# Mutating a minibinder against a CheX-like protein

The target is a chemotaxis phosphatase CheX-like domain-containing protein from Betaproteobacteria: MATLNETDLKLFVDSIRTYLKVTTRQEPQITSAFLGTEDLEGFEFNGIVTFSGSHNGHVVVSMPARLVREILLLQHETDLRDSNLLDAVGEIANTLAGNARKSLGSELDISVPVKVQGLNGIKARVRKHPYVITLRWNHYEAMVCVDMDRRH

The starting design is a 70-residue minibinder: ISEEIREKIAKFVSKLMGPDAEDVLKLLERMLEQGVSKEEMLRVLKIFFPDYDDKIIEKVLPLFLVEVKN

Folding the sequences together gives this model.
Amino acid sequence: MATLNETDLKLFVDSIRTYLKVTTRQEPQITSAFLGTEDLEGFEFNGIVTFSGSHNGHVVVSMPARLVREILLLQHETDLRDSNLLDAVGEIANTLAGNARKSLGSELDISVPVKVQGLNGIKARVRKHPYVITLRWNHYEAMVCVDMDRRH
Amino acid sequence: ISEEIREKIAKFVSKLMGPDAEDVLKLLERMLEQGVSKEEMLRVLKIFFPDYDDKIIEKVLPLFLVEVKN
């Protein structure tokens, strides 16, 4: 069941790299990209967008509090309450999903992001063989998990 | 959600999902606060808890929604 091709994976890698470079002026290091086969623990703050229409699936952005806080500080945000950290990861997930829609076509539908704190939110997802993109930014680790099928 | 109602839901979910019950409840509470539709709540639950039979997920969500509404 090959669900995500090399071009689609590269799309998400490029999107998160560009997002962090543009918004923080600091380029992340992509440390791995692999097909998840076991339970993995993500991080405290999670943004989720689901895909429908021409493709089915989802993208999850998972980041520790300190990383999100640093991103917000570099954007000159002073509100660092957990609710604003959640909004930030939701915005990141929405940006990645929107970039996917721009690249894959207008028949790709994307959801409003769901924002979740405290679940280490990708643990159960790896059983569906998502691609897991790991990265390091300013000494922090983060994950982007992608599962996407073309429907036809 | 009152603590009494939350404990009631947690006991029921624990019977179905064991140690995942607290995480399920957290996810449901967050989605309710965000105004997520019932249909999207189901999709997100299946993303986070893919090892459970769909019938289990489909039983848990309506119970949560009924108890929250009183």

The site lies mainly on the target's β-strands. The binder's second helix runs along target Val114, Lys115, Val116 and Leu119. Its third helix covers target Ile48, Thr50 and His58, and the loop after it reaches target Arg125.

All structures and binding outcomes here come from computation rather than experiment. Each mutant is made from, and compared with, the baseline, meaning the best design so far. Mutations are always in the binder.

## Around target Val116 and Leu119

What happens when Phe48→Asp puts a charge in the third helix?

Result: The mutant is predicted to bind worse. Binder Phe48 rests against target Ile48 and Leu119, whereas the aspartate version cannot be placed reliably. A short, charged side chain probably makes a poor partner for these hydrophobic residues. The starting design remains the baseline.

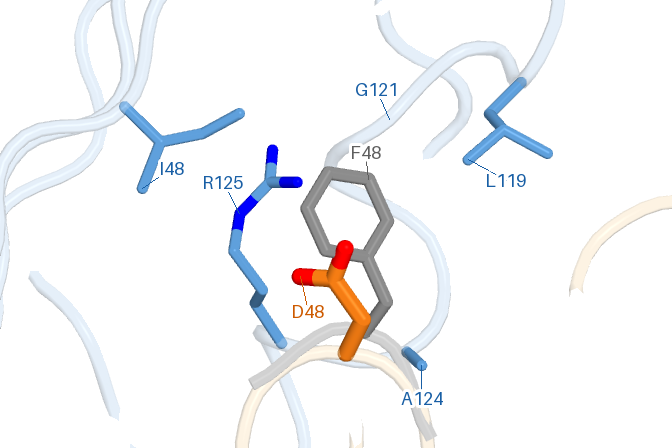
Phe48→Asp laid onto the earlier pose, with the old side chain gray, the new one orange, and target residues including Ile48 and Leu119 blue. Throughout, dashed lines are the polar contacts of just the one model drawn; the text follows the consensus of the predictions, so the two can differ.

How does Arg30→His, in the second helix, compare?

Result: It ranks higher and becomes the baseline. The arginine only grazes target Leu86, Lys115 and Gln117. Histidine settles against target Val116 and Gln117 and hydrogen-bonds to the Gln117 backbone, suggesting that a shorter polar side chain better matches the distance to this strand.

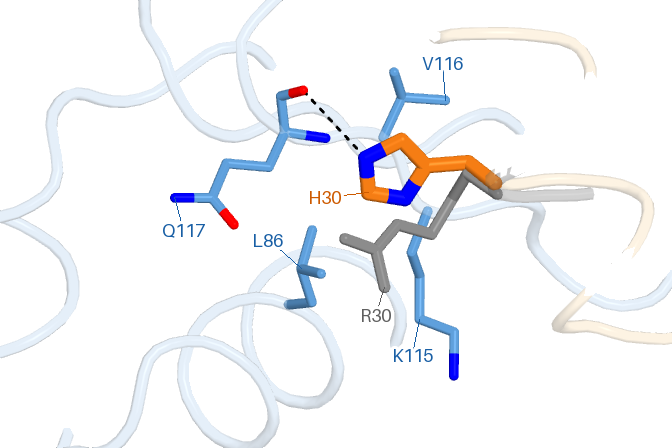
Arg30→His beside target Leu86, Lys115, Val116 and Gln117.

## The strand at target Lys115

What does Gln34→Met do, a turn further along the second helix?

Result: Predicted affinity is far lower. Binder Gln34 lies against target Lys115 and hydrogen-bonds to its backbone. Methionine has a similar reach but no amide, and losing that bond may be why no dependable pose emerges. Gln34 stays.

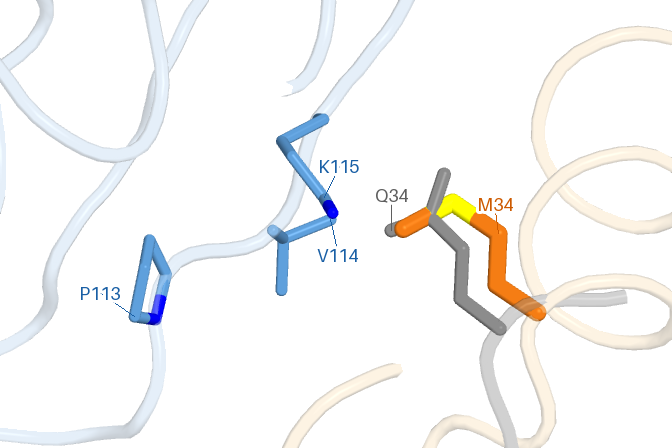
Gln34→Met with target Pro113, Val114 and Lys115.

How do His30→Asn and Gln34→Phe fare together?

Result: The pair underperforms badly in silico and is dropped. The baseline residues hydrogen-bond to the target backbone at Gln117 and Lys115, while the mutant's placement is uncertain. A phenyl ring cannot replace the glutamine's bond, but its effect cannot be separated from the asparagine's.

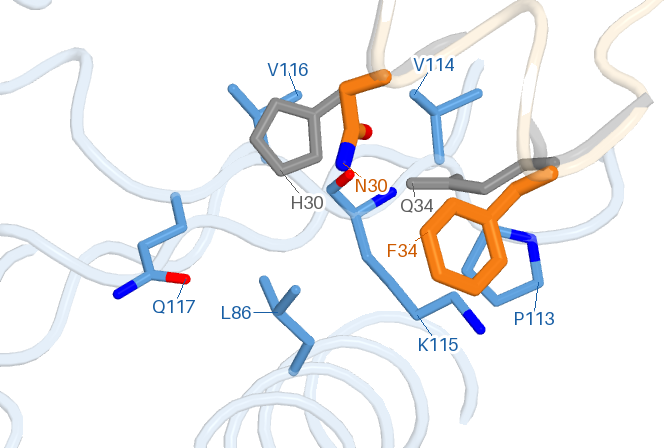
His30→Asn and Gln34→Phe laid onto the earlier pose, near target Lys115, Val116 and Gln117.

What about Gln34→Tyr alone?

Result: The modelled interaction gets much weaker, so the baseline holds. No trustworthy arrangement replaces the glutamine's contact with target Lys115. Tyrosine can form hydrogen bonds, but its bulky ring probably holds the hydroxyl in an unsuitable place for this backbone.

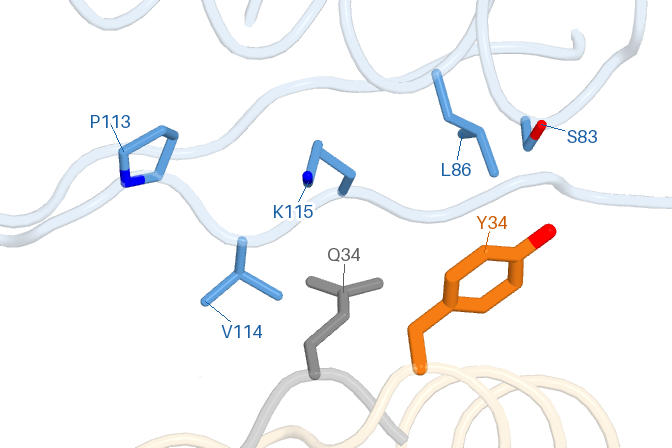
Gln34→Tyr among target Ser83, Leu86, Pro113 and Lys115.

## Across the strands, from target Thr50 to Leu119

What follows from Arg43→Gln in the third helix?

Result: This mutant ranks lower and is set aside. Binder Arg43 hydrogen-bonds to target Thr50 in the starting design, but in the current baseline it only brushes Thr50 and Ser52. Glutamine keeps no consistent contact. Arginine's reach or charge may matter, though such light contacts do not fully explain the loss.

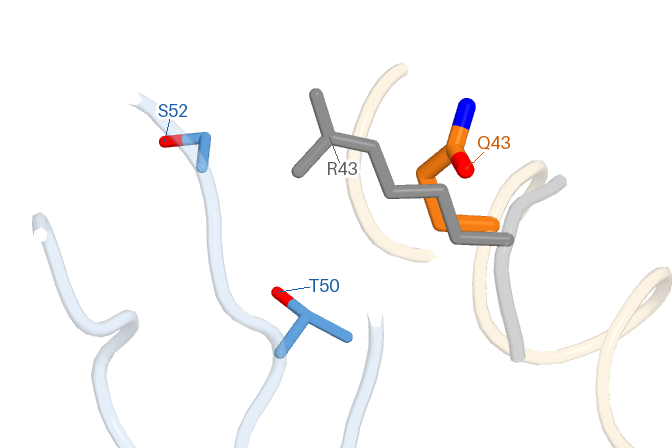
Arg43→Gln near target Thr50 and Ser52.

How does the binder respond to Asp23→Lys, in the second helix, combined with Phe48→Ser?

Result: It is predicted to bind far worse, and neither mutation is kept. Both original residues touch target Leu119, with Phe48 also covering target Ile48. The mutant has no well-defined pose. Losing the ring is a plausible cause, but the charge reversal could contribute too.

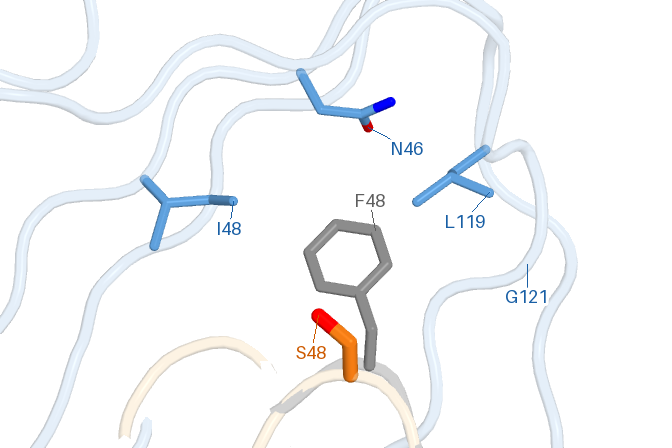
Phe48→Ser laid onto the earlier pose, with target Asn46, Ile48 and Leu119.

What is the effect of Gln34→Glu?

Result: It ranks far lower, leaving the baseline unchanged. Glutamate has nearly the shape of the glutamine that bonds to target Lys115, yet the complex cannot be modelled with confidence. Charged glutamate cannot donate a hydrogen bond, so the site may need a donor, or may tolerate negative charge poorly.

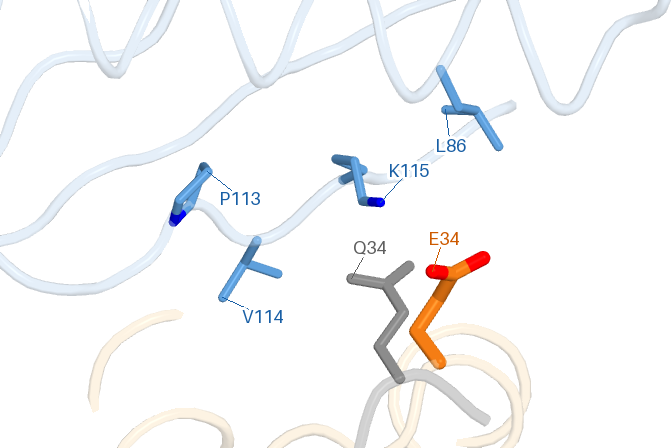
Gln34→Glu beside target Leu86, Val114 and Lys115.

Where does Arg43→Thr with Phe48→Leu leave the design?

Result: Predicted affinity is lower, and both mutations are discarded. In the baseline, Arg43 skims target Thr50 and Ser52, and Phe48 meets target Ile48 and Leu119. The mutant's contacts are unresolved. Both replacements are smaller and may fall short of the target, but neither is tested alone.

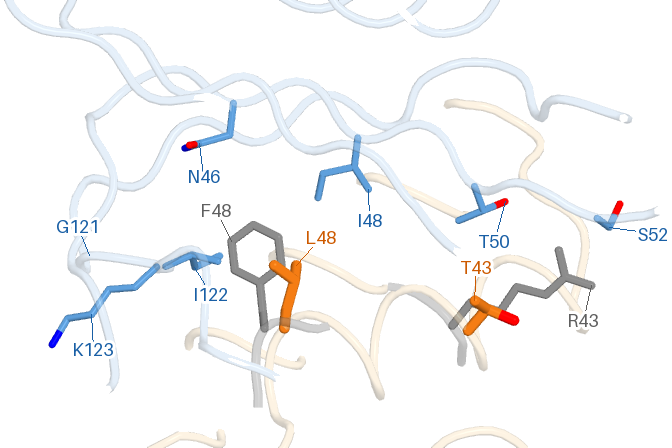
Arg43→Thr and Phe48→Leu with target Ile48, Thr50, Ser52 and Ile122.

## The patch at target Thr50 and Ser111

How does Glu40→Tyr, in the third helix, perform?

Result: It underperforms in silico and is not retained. Binder Glu40 hydrogen-bonds to target Thr50 and Ser111, whereas the tyrosine mutant finds no reliable placement. The ring may disrupt those bonds without fitting the space they occupy.

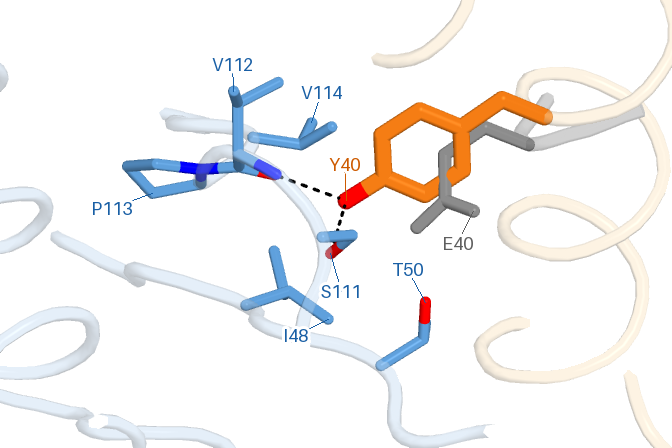
Glu40→Tyr near target Ile48, Thr50, Ser111 and Val114.

And Glu40→Leu?

Result: The modelled interaction gets stronger, and Leu40 joins His30 in the baseline. Leucine gives up the hydrogen bonds but nestles against target Thr50, Ser111 and Val114, whose threonine and valine methyl groups probably favor a nonpolar neighbor. Elsewhere, binder Arg43 gains a hydrogen bond to the backbone of target Phe51, while binder Asp23 and Leu27 lose touch with target Leu119.

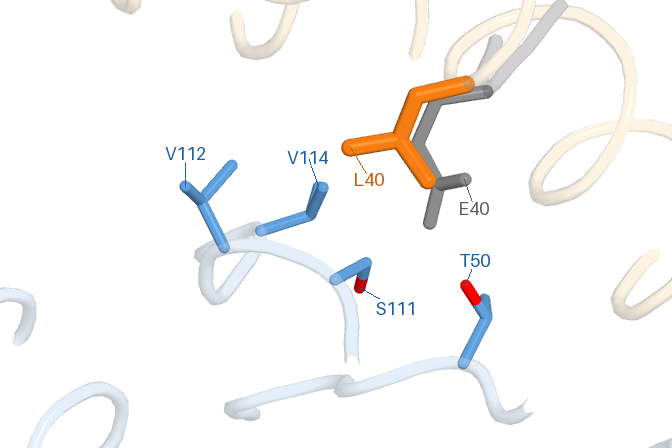
Glu40→Leu with target Thr50, Ser111, Val112 and Val114.

## The target's Ile122 loop and the nearby strands

What does Asp23→His change?

Result: The mutant is predicted to bind worse, so Asp23 stays. The aspartate now lies against target Gly121, and histidine meets target Ile122 instead. This exchange of contacts does not explain the decline.

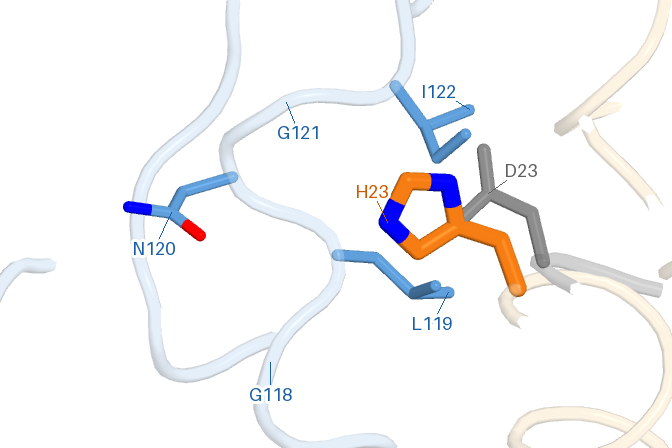
Asp23→His beside target Leu119, Gly121 and Ile122.

What comes of pairing Phe48→Asn with Asp51→His, in the loop after the third helix?

Result: The pair ranks far lower and is rejected. In this baseline, binder Phe48 contacts target Ile48 and Ile122, and binder Asp51 forms a salt bridge with target Arg125. The mutant cannot be positioned with any certainty. It removes both a hydrophobic ring and a negative charge, and either loss could matter.

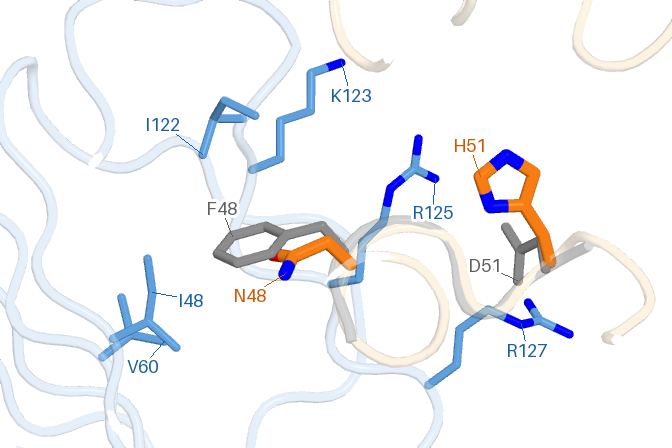
Phe48→Asn and Asp51→His laid onto the earlier pose, near target Ile48, Ile122 and Arg125.

How does Leu40→Phe compare with the baseline?

Result: Predicted affinity is much lower, and leucine remains. Leu40 fits against target Thr50, Ser111 and Val114, but phenylalanine yields no convincing pose. Since both are hydrophobic, the larger, rigid ring is the likely difficulty.

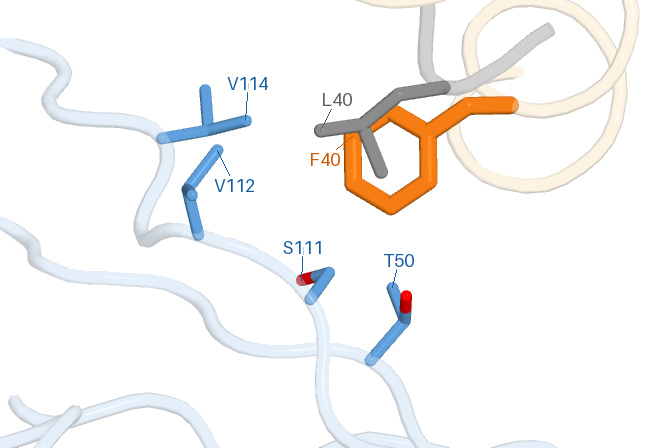
Leu40→Phe among target Thr50, Ser111, Val112 and Val114.

What happens with Leu27→Val and His30→Gln together in the second helix?

Result: The mutant is predicted to bind far better and becomes the baseline. Valine keeps leucine's contact with target Val116. Glutamine, like histidine, touches target Val116 and Gln117, and it restores the Gln117 backbone hydrogen bond that His30 no longer makes in the preceding baseline. Binder Arg43 also gains a bond to the backbone of target Gly57, and binder Phe48 reaches target Val116. Both helices may sit better as a result, but neither mutation can be credited alone.

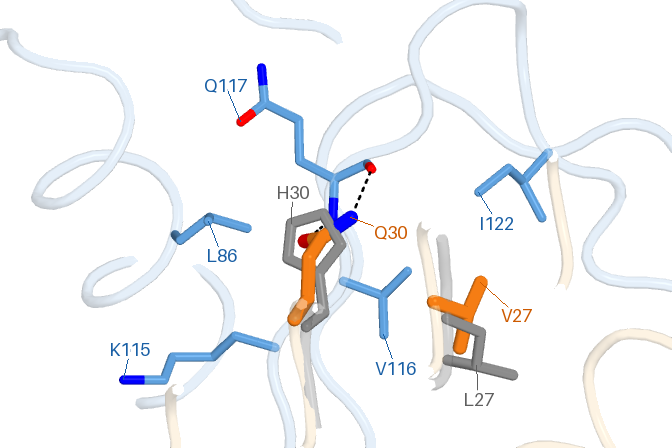
Leu27→Val and His30→Gln with target Lys115, Val116, Gln117 and Ile122.

What is the outcome of Leu40→His?

Result: The modelled interaction gets weaker, and Leu40 is kept. Histidine makes only glancing contact with target Thr50 and Ser111 and loses leucine's contact with target Val114. The salt bridge from binder Asp51 to target Arg125 also disappears. As with tyrosine and phenylalanine, a flat ring seems a poor match for this patch.

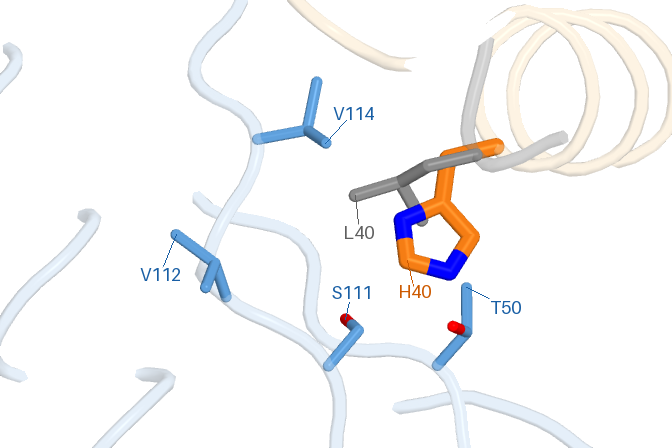
Leu40→His beside target Thr50, Ser111, Val112 and Val114.

## The whole interface

The best design overall carries Leu27→Val, Arg30→Gln and Glu40→Leu, and ranks far higher than the start: ISEEIREKIAKFVSKLMGPDAEDVLKVLEQMLEQGVSKELMLRVLKIFFPDYDDKIIEKVLPLFLVEVKN

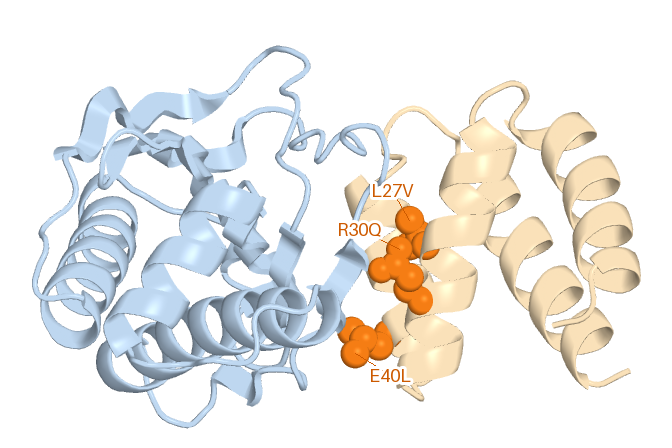
The final complex, with the target pale blue, the binder pale orange and the side chains that differ from the start as orange spheres.

Along the target strand from Val114 to Gln117, the predictions favor neutral polar side chains that reach the backbone. Binder Gln34 bonds to target Lys115, and methionine, tyrosine and glutamate each rank far lower there. At binder position 30, histidine outperforms arginine in silico, and glutamine paired with Val27 ranks higher still. Around these bonds, binder Val27, Met31, Val36 and Val44 provide nonpolar cover for target Val114 and Val116.

On the third helix, the predictions favor a branched aliphatic leucine at position 40 and retaining the large hydrophobic Phe48, which lies over target Ile48, Val116 and Ile122. They also favor the long Arg43, which finally hydrogen-bonds to target Asn56 and the backbone of target Phe51 and Gly57. Acidic binder Asp51 complements target Arg125, though its separate contribution is untested.

The changes to avoid in the binder, by these predictions, are replacing the amide at 34, putting a ring at 40 or histidine at 23, shortening Arg43, and making position 48 small and polar.